# Nanobody variants against a DUF1330 domain-containing protein from Phenylobacterium sp.

Target, the DUF1330 domain-containing protein: MMKSFVIALGAMLLTAASAMAQPAPRNYDKESVTLVQEFQIAPGKFNTFMQDYATNQRASFEIGKKVGGILGYGVSQPITRRPGEPNLYLIITFKDLASYDRSFERADQTAIAVYGSLEKAAAAGAKRSEYATLISSRLLQNLKIVN

Starting nanobody, the first parent, numbered sequentially along the chain: QVQLVESGGGLVQAGGSLRLSCAASGNVQSHYTVGWYRQTPGSQRELVATIKMSLLSKAGNTNYVDSVKGRFTISGDNAKNTVYLQMSSLKPEDTAVYYCNLKQRILYTGEESDYWGQGTQVTVSS

Here is the predicted structure of the unmutated complex.
Amino acid sequence: MMKSFVIALGAMLLTAASAMAQPAPRNYDKESVTLVQEFQIAPGKFNTFMQDYATNQRASFEIGKKVGGILGYGVSQPITRRPGEPNLYLIITFKDLASYDRSFERADQTAIAVYGSLEKAAAAGAKRSEYATLISSRLLQNLKIVN
Amino acid sequence: QVQLVESGGGLVQAGGSLRLSCAASGNVQSHYTVGWYRQTPGSQRELVATIKMSLLSKAGNTNYVDSVKGRFTISGDNAKNTVYLQMSSLKPEDTAVYYCNLKQRILYTGEESDYWGQGTQVTVSS
Repeated sequence: MMKSFVIALGAMLLTAASAMAQPAPRNYDKESVTLVQEFQIAPGKFNTFMQDYATNQRASFEIGKKVGGILGYGVSQPITRRPGEPNLYLIITFKDLASYDRSFERADQTAIAVYGSLEKAAAAGAKRSEYATLISSRLLQNLKIVN
Repeated sequence: QVQLVESGGGLVQAGGSLRLSCAASGNVQSHYTVGWYRQTPGSQRELVATIKMSLLSKAGNTNYVDSVKGRFTISGDNAKNTVYLQMSSLKPEDTAVYYCNLKQRILYTGEESDYWGQGTQVTVSS
């Protein structure tokens, strides 16, 4: 009878729809990871910081692009700013979280390549800390929308 | 900056157990090393155990001095920035002030930092 055949087809469609109704994939995927370091640069020390950045810190990031999974990096000043907020941002984007994590394993090699020795790297870091105070360090998972 | 607060010390009989905590607050980075040290009057601080904390390492890499192997366990909770020292089969020789130490490196700036807690007393009676 035609009613029984239609019911069987309808049940088969409901079963197929239920099987195909597994949780839909998210409409986003993880892609790169961005580190944002927020600094307070002491009054009168912005050019000092920028000269050190342009040479020593950029040299470190360029090594990271070559061998460490850095996709890009930049430095920014906030245009809008409340009292007490950071006045300089370092932004470094890594291929993925594993690349960020492995950067700590390469930190000594990078420091030696840029500064000549770990002792000189430590001295440079100590000098920089006299005028550049790290206020915050944020690690962000970037998300890409997929169809 | 980073602040470290130790807790969990006290008086315990030989053979007993204590669990020390080292809670870190402030600008704690994603990668750091915590060490537990102990000190008796008139002596240098002695390393007891270390753990490396990171985002992707599970329990972290741990190390112990021989005198505590099999009796002490160091562990960490990344979500709380807290490291624990589980001390079991305690002996009078374990009596000391226990300190936690946190070392971290700020990636790409070359800066290293080294922080100490105030210490917690552990006393093991015979």

Every structure here is a computed model, and every verdict on binding is a prediction drawn from the modelled interface, not a measurement.

1. The first variant is Y108H, in CDR3. The parent's Tyr108 sits against the target's Ser60, Phe61, Ile70 and Phe94 and hydrogen-bonds to Ser103. Predicted binding is unchanged, and the parent stays. His108 keeps only Phe61 and Phe94, and the neighbouring Leu107 loses its backbone hydrogen bond to target Gln37, while binder Glu111 gains contact with Gly125. Histidine is smaller but still aromatic, which may be why so little is lost overall.

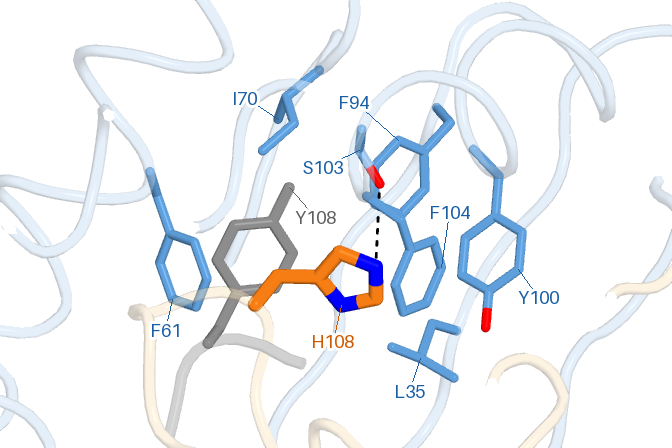
Close-up of Y108H, with the old side chain in gray, the new one in orange and target residues including Phe61, Phe94 and Ser103 in blue. Throughout, dashed lines are the polar contacts of just the one model drawn; only those that persist from model to model count as bonds in the text.

2. T109N changes the next CDR3 residue. Thr109 touches target Phe39 with its side chain and hydrogen-bonds to Arg128 through its backbone. The replacement leaves predicted affinity level with the parent, which is kept. Asn109 preserves both contacts, and binder Ser30 now also touches Tyr100. One polar side chain has taken the place of another of similar size, so a near tie is plausible.

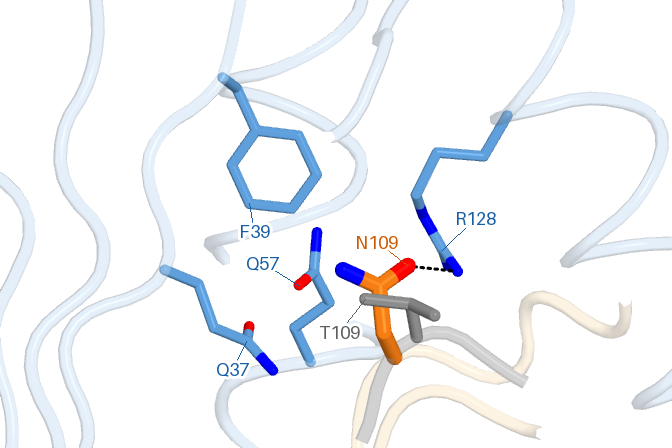
Close-up of T109N, with target residues including Phe39 and Arg128.

3. R105K tests the charged start of the CDR3 contact region. Arg105 lies against target Ala107 and forms a salt bridge with Asp108. Again there is no predicted change, and the parent carries on. Lys105 gives up Ala107 but holds the salt bridge, and binder Glu111 picks up Ser129. The shared positive charge probably matters more here than the exact side chain.

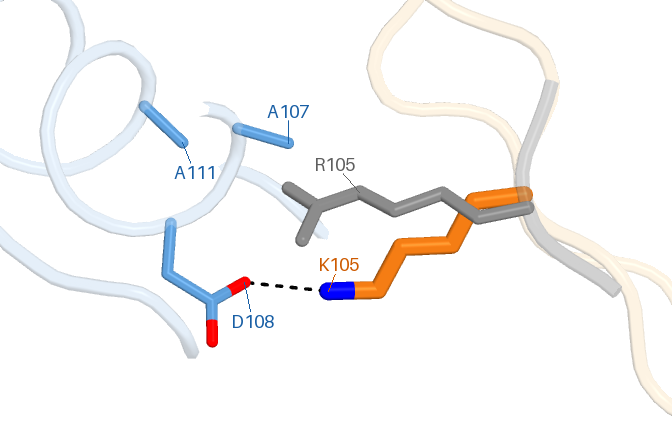
Close-up of R105K, with target residues Ala107, Asp108 and Ala111.

4. T109S/G110Y makes two replacements side by side in CDR3. Thr109 has the contacts described above; Gly110, with no side chain, only grazes the target's helical surface near Ala121 and Gly125. Predicted binding is improved, and this variant becomes the parent. Tyr110 now covers Ala107, Ala111, Tyr115 and Ala121. Ser109 loses Phe39 but keeps its backbone bond to Arg128; elsewhere, Glu111 reaches Ser129 and Tyr108 lets go of Phe94. The new aromatic contact is a likely contributor, but the two replacements were not separated, so neither can claim the gain.

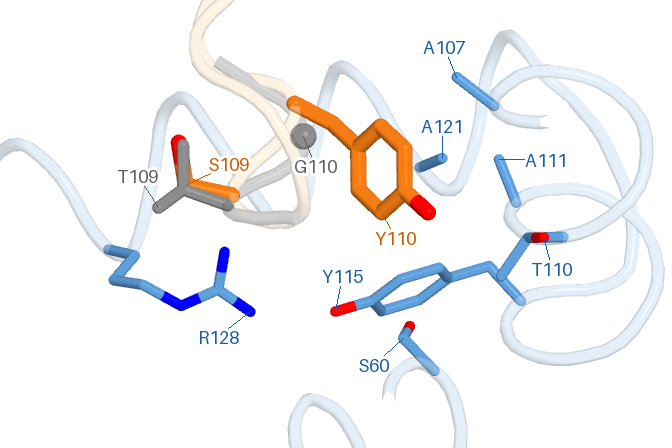
Close-up of T109S/G110Y, with target residues including Ala107, Ala111, Tyr115 and Arg128.

5. L55G strips the side chain from a CDR2 leucine that rests on target Tyr100. Predicted affinity is lower, and the parent is retained. Gly55 has no lasting contact with the target, although the adjacent Ser54 gains a hydrogen bond to Asp101. That polar contact does not appear to make up for the lost nonpolar surface beside an aromatic ring.

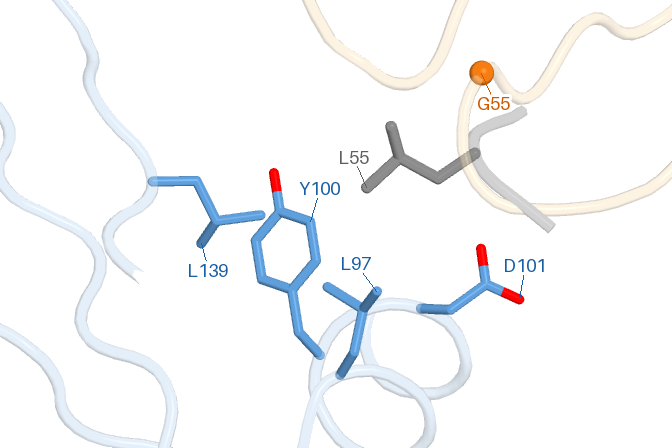
Close-up of L55G, with target residues including Leu97, Tyr100 and Asp101.

6. H31Y moves to CDR1. His31 hydrogen-bonds to target Asp101 and also lies against Asp101 and Phe104. The model gives a predicted loss, so His31 remains in the parent. Tyr31 still meets Phe104, but both kinds of contact with Asp101 are gone. Tyrosine could in principle form a hydrogen bond, yet none is modelled here; losing the polar partner is the likeliest cost.

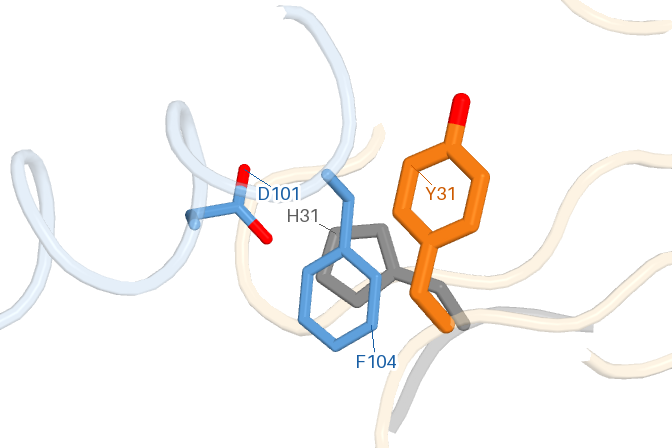
Close-up of H31Y, with target residues Asp101 and Phe104.

7. Y110R returns to CDR3 and to the tyrosine the parent now carries, which covers target Ala107, Ala111, Tyr115 and Ala121. Predicted binding is reduced, and Tyr110 stays. Arg110 forms a salt bridge with Asp108 but otherwise keeps only Ala121. Leu107 gains Phe94, while Ser109 loses its backbone bond to Arg128. A charged side chain seems a poor exchange for an aromatic one over this largely nonpolar patch, even with an acid in reach.

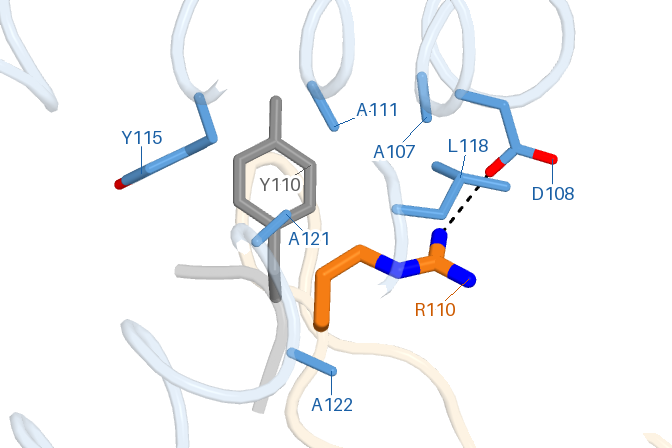
Close-up of Y110R, with target residues including Ala107, Asp108, Tyr115 and Ala121.

8. H31F puts a purely nonpolar ring at the CDR1 position where His31 contacts target Asp101 and Phe104. This too is a predicted loss, and the parent is unaltered. Phe31 keeps Phe104 and drops Asp101, the same pattern as with tyrosine. Phenylalanine cannot offer its side chain for a hydrogen bond, which fits the idea that contact with the acid counts here.

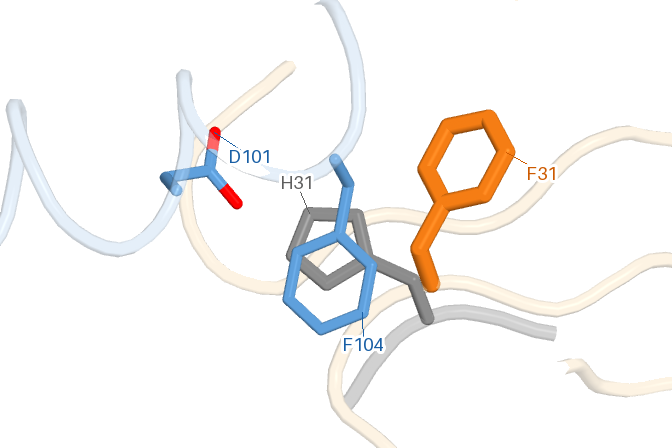
Close-up of H31F, with target residues Asp101 and Phe104.

9. L56I is a subtle swap in CDR2, where Leu56 nestles against target Leu97, Ala98 and Asp101. Even so, predicted affinity falls, and the parent keeps its leucine. Ile56 trades Ala98 for Tyr100, while the neighbouring Leu55 loses its own contact with Tyr100. The two side chains are equally greasy, so the difference may lie in shape, though the contacts alone do not settle it.

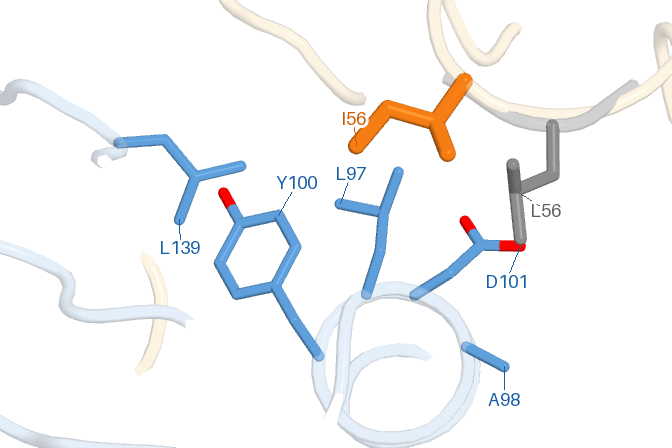
Close-up of L56I, with target residues including Leu97, Ala98, Tyr100 and Asp101.

10. Y108D places an acid at the CDR3 position where Tyr108 contacts target Ser60, Phe61 and Ile70. The predicted loss is large, and the parent stands. Asp108 of the binder touches only Phe61. Leu107 gains Phe94 but loses its backbone bond to Gln37. A small, negatively charged side chain is badly matched to the nonpolar surroundings of Phe61 and Ile70, the probable reason for the steep drop.

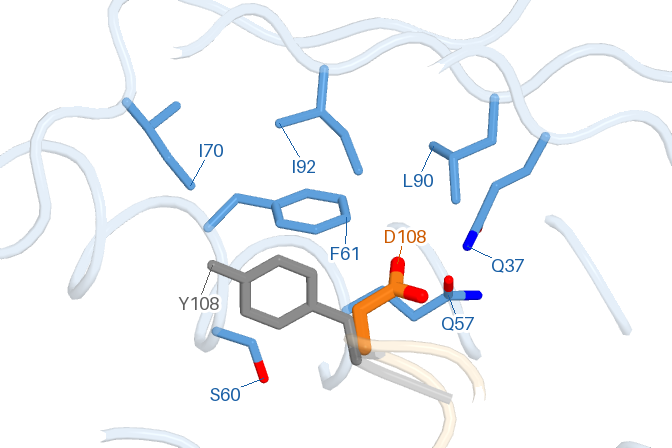
Close-up of Y108D, with target residues including Ser60, Phe61 and Ile70.

11. L56F revisits CDR2, replacing the leucine that touches target Leu97, Ala98 and Asp101 with a larger aromatic residue. Predicted binding is improved, and Phe56 enters the parent. It stays against Leu97 and Asp101 but leaves Ala98. Nearby, binder Lys58 now forms salt bridges with Asp101 and Glu105. As the only replacement, L56F accounts for the gain; the new charge pairing beside it may be part of how.

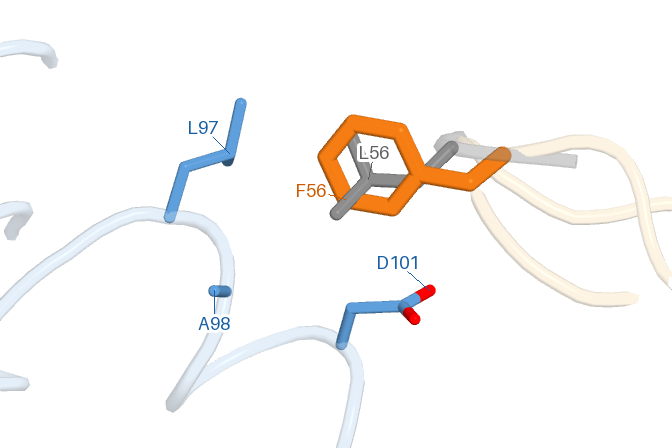
Close-up of L56F, with target residues Leu97, Ala98 and Asp101.

12. L107F enlarges a CDR3 side chain that lies against target Tyr100, Ser103 and Phe104, in a residue whose backbone hydrogen-bonds to Gln37. Predicted affinity is lower, and Leu107 is kept. Phe107 reaches Leu35 and Phe94 and retains Ser103 and Phe104, but Tyr100 and the backbone bond are lost. Tyr108 also loses its hydrogen bond to Ser103. The added bulk probably disturbs more than its new nonpolar contacts repay.

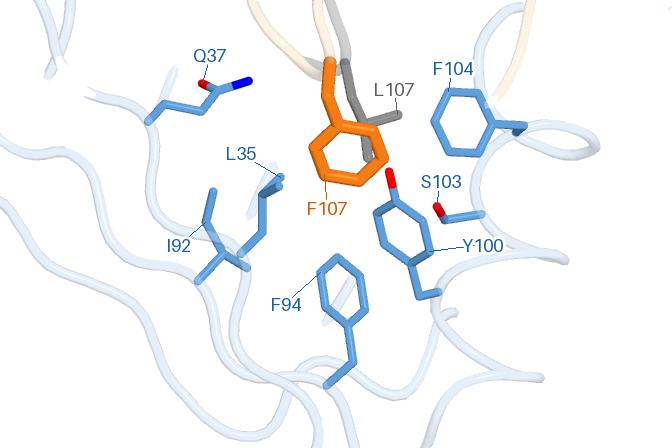
Close-up of L107F, with target residues including Leu35, Gln37, Phe94 and Tyr100.

13. E111Q, late in CDR3, exchanges an acid for its neutral amide counterpart. Glu111 merely rests against target Gly125 and Ser129. The result is a predicted gain, and Gln111 joins the parent. It hydrogen-bonds to Ser129 and to the backbone of Ala132, and lies along Gly125 and Arg128. Tyr110 also gains a hydrogen bond to the backbone of Ala107. An uncharged polar side chain appears better suited to this hydrogen-bonding corner.

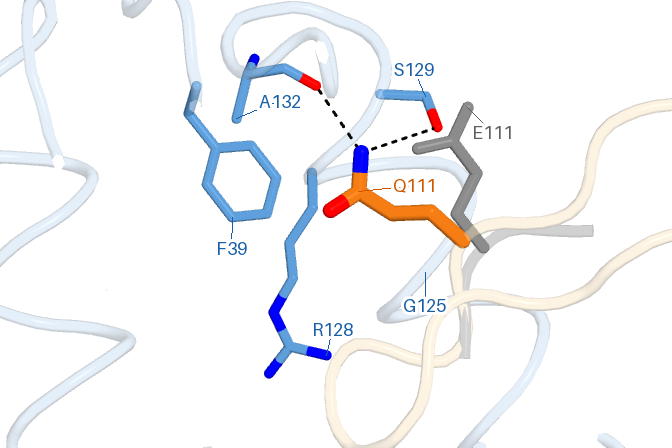
Close-up of E111Q, with target residues including Gly125, Arg128, Ser129 and Ala132.

14. F56I/Y108W pairs a CDR2 replacement with one in CDR3. Phe56 contacts target Leu97 and Asp101; Tyr108 contacts Ser60, Phe61 and Ile70 and hydrogen-bonds to Ser103. Together they reduce predicted binding, so neither is adopted. Ile56 adds Tyr100, and Trp108 adds Thr110 but loses the hydrogen bond. Leu55 loses Leu97 and Tyr100, and Lys58 loses its salt bridge with Asp101. The loss cannot be divided between the two.

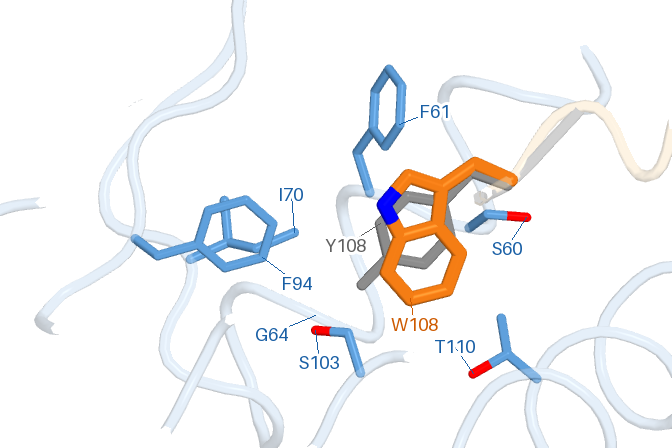
Close-up of F56I/Y108W at position 108, with target residues including Phe61, Ile70, Ser103 and Thr110.

15. Y108F removes just the hydroxyl from Tyr108, which hydrogen-bonds to target Ser103 and rests on Ser60, Phe61 and Ile70. Predicted affinity is unchanged, and the parent keeps its tyrosine. Phe108 gives up Ser60 and the hydrogen bond but adds Ile92 and Phe94 to Phe61 and Ile70. Extra nonpolar contact may offset the missing polar one.

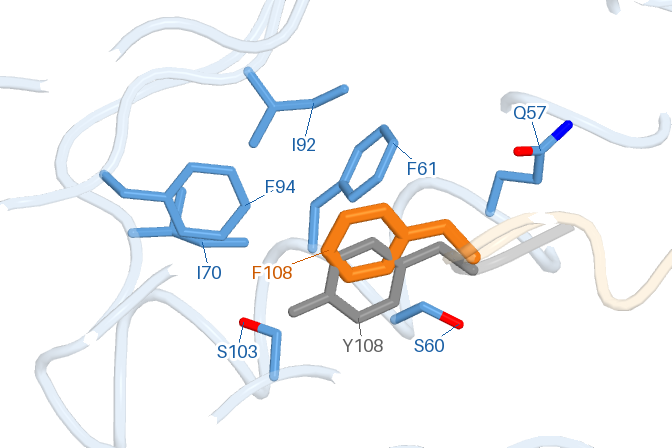
Close-up of Y108F, with target residues including Phe61, Ile70, Phe94 and Ser103.

16. Q111W puts a bulky aromatic where Gln111 hydrogen-bonds to target Ser129 and the backbone of Ala132. Predicted binding drops heavily, and the parent holds. Trp111 spreads over Phe39, Arg128, Ser129, Ala132 and Thr133, but both hydrogen bonds vanish. In CDR2, Phe56 gains Tyr100 and Leu139, while Leu55 loses Leu97 and Tyr100 and Lys58 loses Asp101. Size and lost polarity at position 111 are the likely problem.

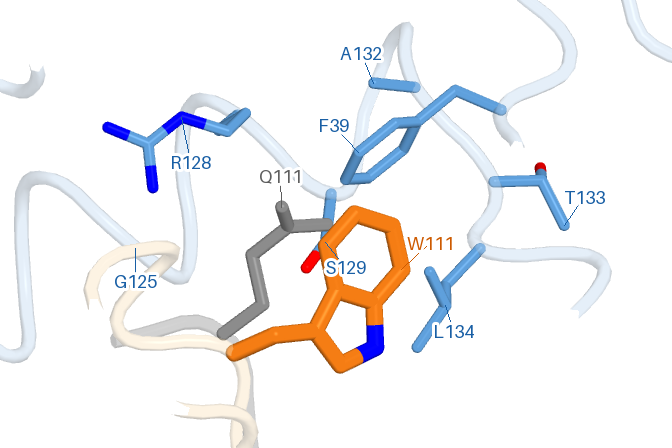
Close-up of Q111W, with target residues including Phe39, Arg128, Ser129 and Ala132.

17. S30W replaces a small CDR1 residue that touches and hydrogen-bonds to target Tyr100. There is a predicted loss, and Ser30 stays in the parent. Trp30 makes only fleeting contact with Tyr100, and Lys58 loses its salt bridge with Asp101. The large ring evidently finds no good footing in the model, whereas the small polar side chain does.

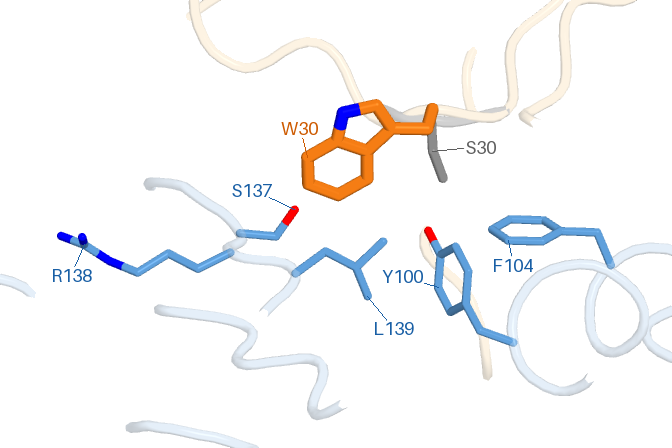
Close-up of S30W, with target residues including Tyr100, Phe104 and Ser137.

18. L107T makes Leu107, which lies against target Tyr100, Ser103 and Phe104, smaller and more polar. Predicted affinity is reduced, and the parent is unchanged. Thr107 keeps those neighbours and adds a hydrogen bond to Ser103, but the backbone bonds of residue 107 to Gln37 and of Ser109 to Arg128 disappear. Tyr108 swaps its hydrogen bond to Ser103 for simple contact, while Asn27 and Ile106 gain Ser136 and Gln37. Less nonpolar surface is one plausible cause.

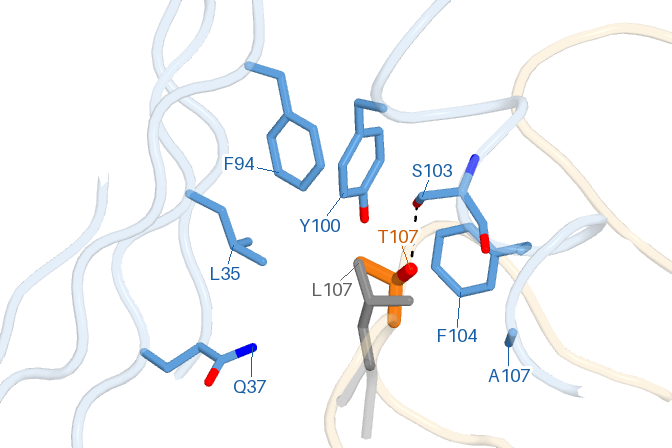
Close-up of L107T, with target residues including Gln37, Tyr100, Ser103 and Phe104.

The best design overall is the parent set by E111Q, carrying L56F/T109S/G110Y/E111Q. It shows a large predicted gain over the starting nanobody, with a confidently modelled interface.

Final nanobody: QVQLVESGGGLVQAGGSLRLSCAASGNVQSHYTVGWYRQTPGSQRELVATIKMSLFSKAGNTNYVDSVKGRFTISGDNAKNTVYLQMSSLKPEDTAVYYCNLKQRILYSYQESDYWGQGTQVTVSS

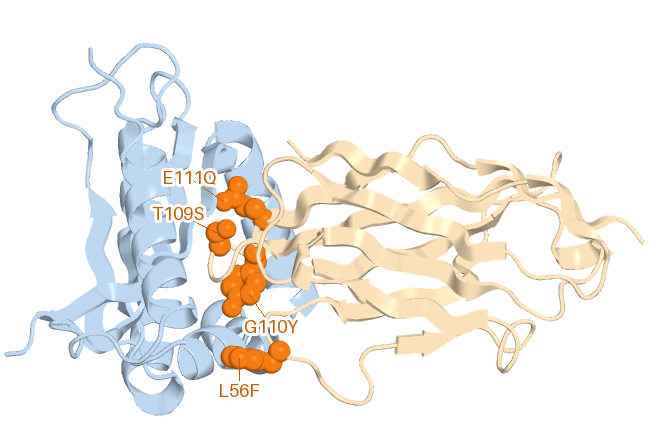
The whole modelled complex, with the target in pale blue, the nanobody in pale orange and the side chains that differ from the start as orange spheres.

What this target wants, as far as the predictions show, is a mostly nonpolar CDR3 surface framed by well-placed polar and charged contacts. At 108 they favor an aromatic side chain: tyrosine, phenylalanine and histidine come out level, an acid is strongly disfavored, and tryptophan was tried only alongside another replacement. Position 107 favors leucine over both a larger ring and a smaller polar residue. At 110, tyrosine is preferred to arginine; its advantage over glycine is likely but was seen only together with T109S. Position 109 tolerates asparagine in place of threonine, and its steadiest contact comes from the backbone.

Around the target's acidic residues, position 105 should stay positive, with arginine and lysine equivalent, and His31 is better than tyrosine or phenylalanine beside Asp101. In CDR2, keep a nonpolar side chain at 55 rather than glycine, and phenylalanine at 56, where leucine is weaker and isoleucine weaker still; Lys58 can then pair with Asp101 and Glu105. Position 30 suits a small polar residue, not tryptophan. Position 111 favors a neutral hydrogen-bonding side chain: glutamine is predicted to beat glutamate and, by a wide margin, tryptophan. Above all, avoid an acid facing Phe61 and Ile70, and do not assume that a bulkier side chain or one more contact means stronger predicted binding.